# Fitting an antibody to a mixed surface on FliW

This site on FliW, a flagellar assembly factor from Carboxydothermus hydrogenoformans, mixes oily side chains with acids, arginines and exposed loop backbone. A binder has to cover the nonpolar parts while giving the polar groups partners to replace the water they lose. Every structure and outcome here is a computed prediction, and none rests on a binding measurement.

The target: MFILRLFSPAFGEIEADESQIFSFPEGLPGFSHLKKFLLIRHRDNSPFFFLIAIDEPEIYFILIEPSRLLADYHVELSCEQQGLLHLSEETPVLSLNIVRIPPEAKEMIINLKAPVVFNLQEKIARQIILDADYPVRYPIPLSKVKEKADAGTK

The starting antibody Fv: VH: QVQLQQSGPGLVKPSQTLSLTCAISGDSVSSNSAAWNWIRQSPSRGLEWLGRTYYRSKWYNDYAESVKSRITINPDTSKNQFSLQLNSVTPEDTAVYYCARTDYDYYWEGDAFDIWGQGTMVTVSS VL: DIQMTQSPSSLSASVGDRVTITCRTSQSISSYLHWYQQKPGKAPKLLIYAASSLQSGVPSRFSGSGSGTDFTLTISSLQPEDFATYYCQQSYTFGQGTKVEIK

Predicted structure:
Amino acid sequence: MFILRLFSPAFGEIEADESQIFSFPEGLPGFSHLKKFLLIRHRDNSPFFFLIAIDEPEIYFILIEPSRLLADYHVELSCEQQGLLHLSEETPVLSLNIVRIPPEAKEMIINLKAPVVFNLQEKIARQIILDADYPVRYPIPLSKVKEKADAGTK
Amino acid sequence: QVQLQQSGPGLVKPSQTLSLTCAISGDSVSSNSAAWNWIRQSPSRGLEWLGRTYYRSKWYNDYAESVKSRITINPDTSKNQFSLQLNSVTPEDTAVYYCARTDYDYYWEGDAFDIWGQGTMVTVSS
Amino acid sequence: DIQMTQSPSSLSASVGDRVTITCRTSQSISSYLHWYQQKPGKAPKLLIYAASSLQSGVPSRFSGSGSGTDFTLTISSLQPEDFATYYCQQSYTFGQGTKVEIK
């Protein structure tokens, strides 16, 4: 297994498996030039992930797995969107949502309209703007997140 | 309340450098949730993004390919301002120049321009 | 590069009319579309971000819809202050504008 090493001002020295690297053919909004990101779970029992730009590691995003927090949230991709991600019926997929945690806030803000969808087999990913009428800014208490994360560690 | 106030000369001779300044109040030029842009508008080309500067642990600049060889955008943290310098201007650079903030909430507002300066008409003429 | 075409280029309307402006992009990319209003001698003003989200302080008579390559700005009941030019934007590209004039 090949070990990737990089330094980030927010995370310090990072060692990661190259299998955690994803190609973003269109980058992310505002960062279309950043084509490769490292996906790291915050810790083993956490619903949080970090998405760190490999070429500019001071740039990163916080992601959350919404499935255990929001039972009615469903990511439905169009045929065109599935094609852009090289998805077939058997392709393993991970869908995560970008979050903002304002300083001193007791809430986090989730972008439910535009999940980041990962093809786990081909290691490509894209931010997808859903056709469904989901909110761009969905607030949720941090206490609710911690409670469900602890329950999910079994 | 965030406001952008522009200053700079409105007449520049061909081959000289256009220089404009945008003063920021109610926010910081080094805010890690914002980017600071220059956009111009002319009847022939409409609205045209020129470039931006922003701070994320260090300073970054991005420039439109059409002006990349002639443009410089600089922050000034002590005055809470950012500037535009466009070298070797021609009459085709005649436009109204705007500074604008991107509220860089990279979730949705990362490429929208939510606050604009008042505009500066710049004429390039002999 | 994305090319953006607004329709119509101009229109004449009366106070109280329902006005619809469309923006078509040359290709579908994973990028947000935004709408701006500009009055003569003034800077553009953000109205709608991410196709359908209303910017703070913008009247509810403004609405946006669409996805992919086809987007619409609607003014449900035109007011005197709404006579202006409207622009769509995606990434760092703007549409050519739609001028809404008094009839």

HC and LC mark the antibody's heavy and light chains, and residues with neither label belong to FliW. Numbering is sequential along each chain. Each variant is compared with the working design, the best one so far.

## The heavy chain's second binding loop

The first variant combines HC R52S, HC Y60H and LC A50V. HC R52 hydrogen-bonds to the backbone of G30, HC Y60 lies against E56 and I59 and bonds to E58, and LC A50 grazes V136. Predicted affinity falls sharply, and the model cannot place the antibody reliably. Losing two hydrogen-bonding side chains may be responsible, but no single swap can be blamed.

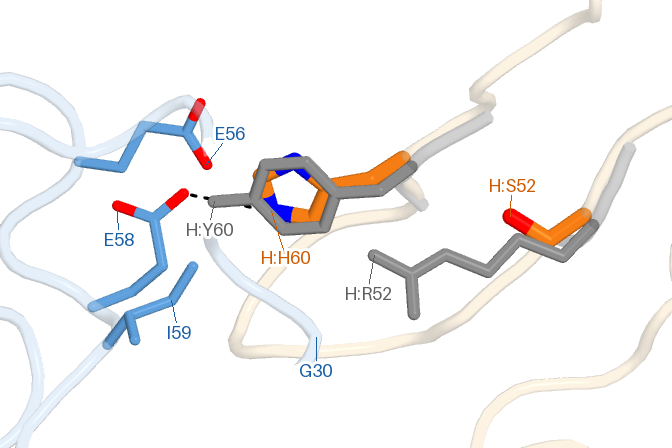
HC Y60H and HC R52S near G30, E56, E58 and I59, with old side chains gray, new ones orange and target residues blue. Throughout, dashed lines are the polar contacts of just the one model drawn; some don't hold up in repeat predictions, and the text doesn't count them.

## The long heavy-chain loop

HC D103I changes a residue with no lasting contact, while HC D105E lengthens an acid that forms salt bridges with R100 and R137. Together they leave predicted affinity about level. The isoleucine finds no partner, the glutamate keeps only R100, and HC Y107 picks up L28 and P29. These gains and losses may cancel.

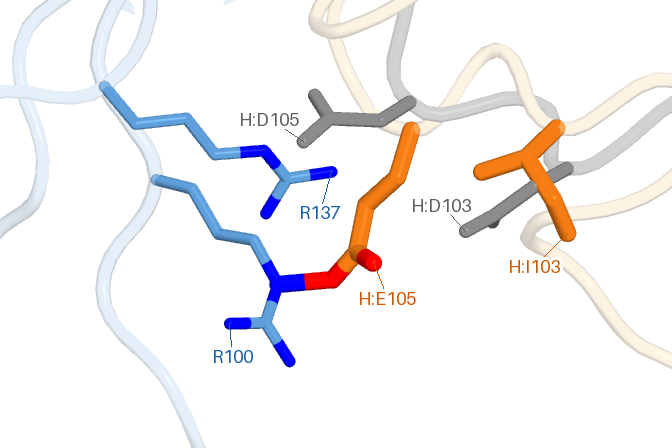
HC D105E and HC D103I with target R100 and R137.

HC G110Y puts a ring where glycine has no regular contact with FliW. The swap is computed to be unfavorable. The tyrosine meets V136 and hydrogen-bonds to R137, but HC W108 leaves N111 and V136, suggesting that the added bulk disturbs the loop.

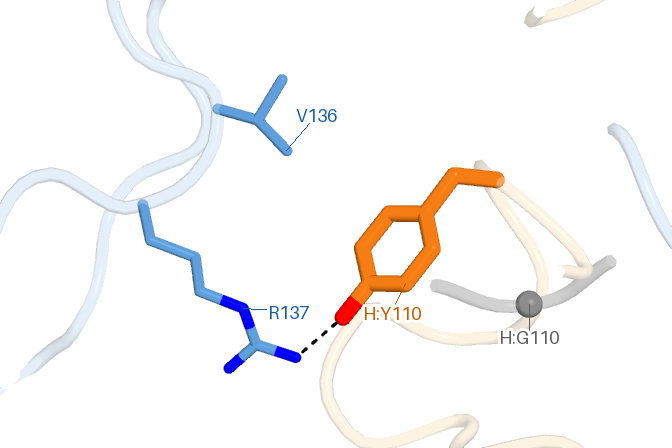
HC G110Y near target V136 and R137, with the old binder overlaid on the new pose.

Still on the starting design, HC W108N replaces the tryptophan resting against N111 and V136 with a small amide. This is expected to enhance affinity, and the variant becomes the working design. The asparagine sits against I98 and hydrogen-bonds to N111 and Q127. An amide both donates and accepts hydrogen bonds, so it probably suits these two target amides better than a bulky indole does.

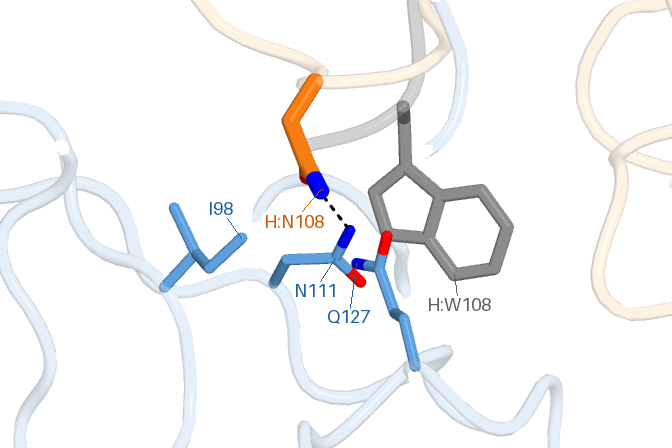
HC W108N among target I98, N111 and Q127, with the old binder overlaid on the new pose.

Next come HC Y106S, HC E109W and HC G110Y. The original tyrosine leans on R137, the glutamate brushes P29 and V136, and the glycine just reaches P29. By the score, the result is a tie. HC W109 covers P29, F31, F61 and I98, and HC Y110 bonds to R137, while HC S106 makes only faint contacts. A cost from replacing the glycine could be offsetting the new packing.

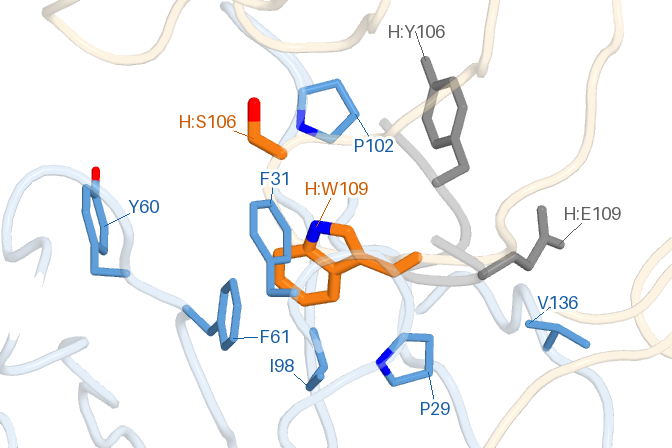
HC E109W and HC Y106S with target residues including P29, F31, F61 and I98.

HC Y106W enlarges the ring that lies against R137. Predicted affinity hardly moves. The tryptophan settles on F31 instead and HC D105 gains a salt bridge to R137, but LC Y32 loses P29, which looks like an even trade.

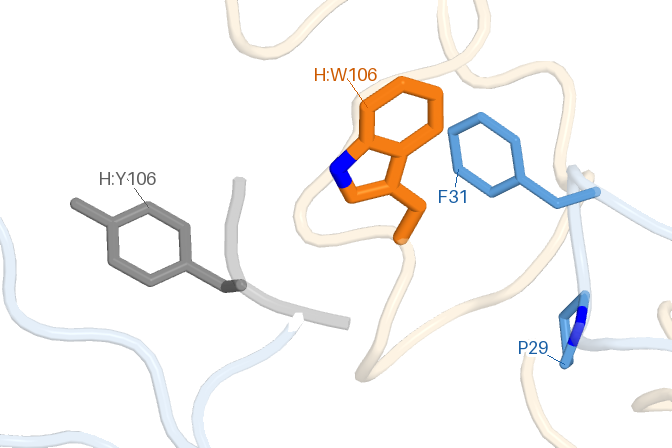
HC Y106W beside target P29 and F31, with the old binder overlaid on the new pose.

## The light chain and the target backbone

LC S30N alters a serine that hydrogen-bonds to the backbone of Q127 and, through its own backbone, to E26. The swap is computed to be neutral. The asparagine bonds to the backbones of Q127 and I129 and touches I128. However, the antibody shifts, breaking the bonds from HC R52 to G30 and HC Y60 to E58 as others form. The local gain may be spent in that rearrangement.

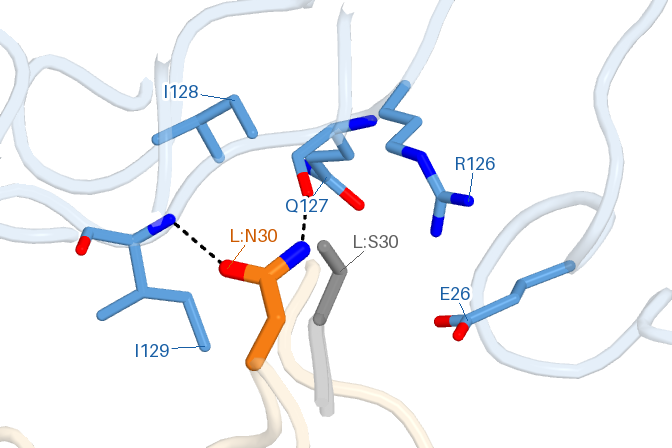
LC S30N with target E26, Q127, I128 and I129.

## Around the target's arginines

HC D105E and HC E109Y change the acid paired with R100 and the one skimming P29 and V136. The pair is expected neither to help nor to hurt. In a shifted pose, HC E105 keeps the salt bridge and adds a backbone hydrogen bond to R100, while HC Y109 has no stable partner. Either acid seems able to serve R100.

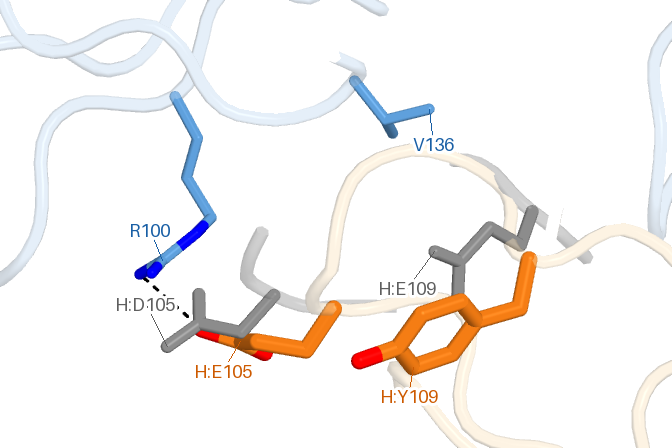
HC D105E and HC E109Y with target R100 and V136.

HC Y106Q exchanges the ring against R137 for a flexible, neutral amide. Predicted affinity rises slightly, and the swap joins HC W108N in the working design. The glutamine also rests against R137, so the contacts do not explain the gain, though they suggest that a ring is unnecessary here.

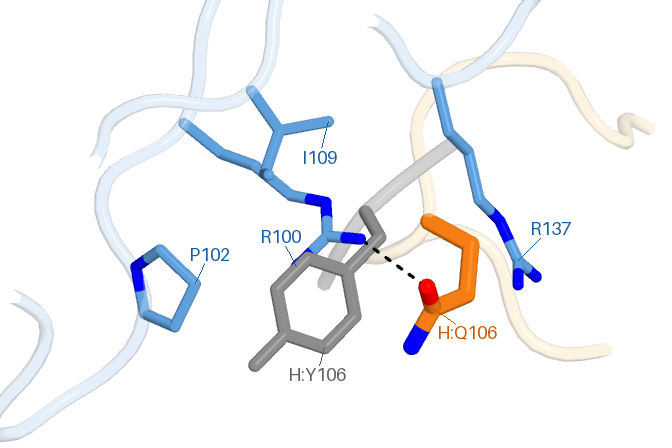
HC Y106Q with target R100, P102, I109 and R137.

On this background, HC G110Y again replaces a glycine with no persistent contact. The variant is inferior by the score. The tyrosine scarcely reaches R137, the pose moves, and HC D105 loses its backbone bond to R100 while gaining a salt bridge to R137. Glycine's small size or backbone freedom may matter to the loop's shape.

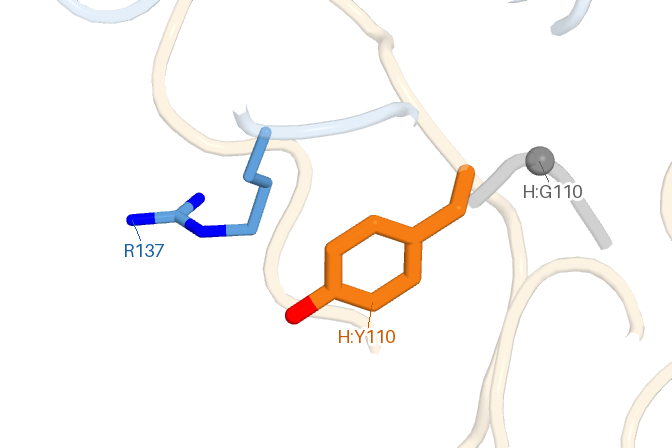
HC G110Y beside target R137.

Another variant pairs HC D105E with HC E109W. Here HC D105 bonds to R100 through its backbone, and HC E109 has no consistent partner. The combination probably reduces predicted affinity. HC E105 forms a salt bridge with R100, and the tryptophan spreads over P29, N111, A114, I129 and V136. Meanwhile LC Y32 loses N111 and A114, so the new ring may be competing for surface that the light chain already uses.

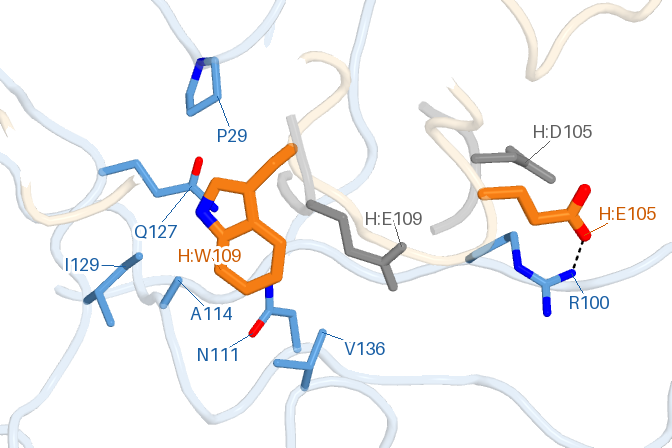
HC E109W and HC D105E with target P29, R100, N111, A114, I129 and V136, with the old binder overlaid on the new pose.

## The light chain's edge

LC S28R puts a long, positive side chain in place of a serine that hydrogen-bonds to E80. The variant is slightly superior by the score and becomes the working design. The arginine lies along E80 and forms a salt bridge with D131, a plausible benefit of matching this acidic patch. The pose also shifts, and HC S57 gains a hydrogen bond to E56.

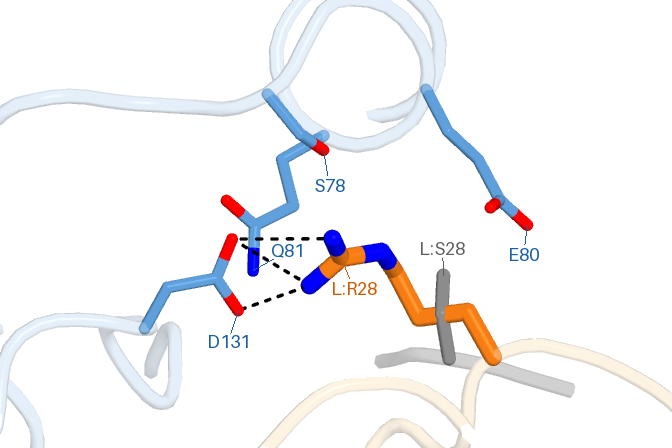
LC S28R among target S78, E80, Q81 and D131.

## Across the heavy-chain surface

HC Q106D introduces an acid where the glutamine now only grazes R137. The swap is expected to hurt binding. The aspartate does form a salt bridge with R137, but HC D105 loses its backbone bond to R100, and LC Y32 and LC Y49 both leave V136. The ion pair apparently cannot repay those losses and the cost of stripping water from a charge.

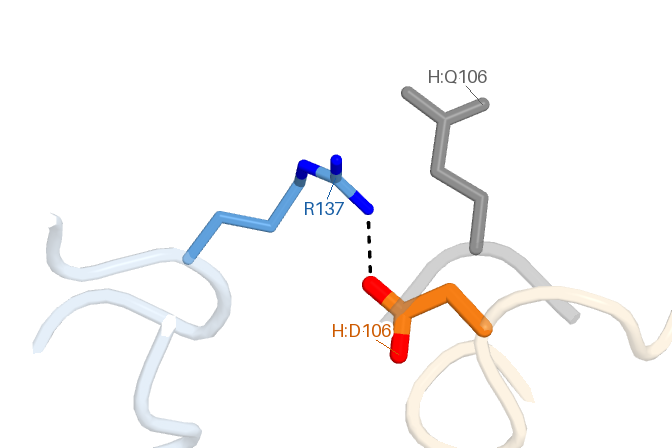
HC Q106D beside target R137.

HC Y54T and HC Y60S shrink two tyrosines that rest against H33, the second also hydrogen-bonding to E56. Predicted affinity falls. Neither small side chain keeps hold of FliW, and the bond from HC S57 to E56 disappears too. The replacements retain hydroxyl groups but probably lack the reach and flat surface of the rings.

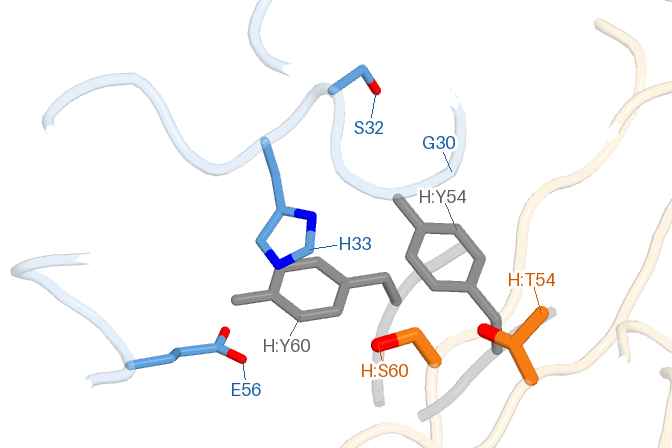
HC Y60S and HC Y54T with target G30, S32, H33 and E56.

## The whole interface

The best design carries HC W108N, HC Y106Q and LC S28R. It is far superior to the start by the score, and its interface is modelled with moderate confidence.

Its sequence: VH: QVQLQQSGPGLVKPSQTLSLTCAISGDSVSSNSAAWNWIRQSPSRGLEWLGRTYYRSKWYNDYAESVKSRITINPDTSKNQFSLQLNSVTPEDTAVYYCARTDYDQYNEGDAFDIWGQGTMVTVSS VL: DIQMTQSPSSLSASVGDRVTITCRTSQRISSYLHWYQQKPGKAPKLLIYAASSLQSGVPSRFSGSGSGTDFTLTISSLQPEDFATYYCQQSYTFGQGTKVEIK

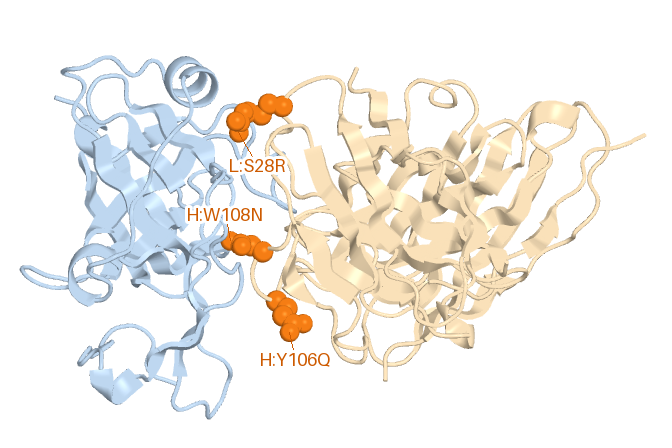
The final complex, with FliW pale blue, the antibody pale orange and the side chains changed by HC W108N, HC Y106Q and LC S28R as orange spheres.

## What FliW wants from a binder

The predictions favor a small amide at HC 108, packed against I98 and bonded to N111, which gives the clearest single gain. Smaller gains come from neutral glutamine at HC 106 and from arginine at LC 28, facing E80 and D131. An acid at HC 105 pairs with R100. Aromatic rings carry much of the rest: HC Y54 and HC Y60 against H33, HC Y104 over P29 and G30, and LC Y32 across A114, I129 and V136.

The same predictions argue against trimming several large side chains from the heavy chain's second loop, replacing HC G110 with tyrosine, or placing aspartate at HC 106. Variants with a ring at HC 109 show no net benefit either. On this surface, an added ring or salt bridge has to be weighed against the contacts it displaces.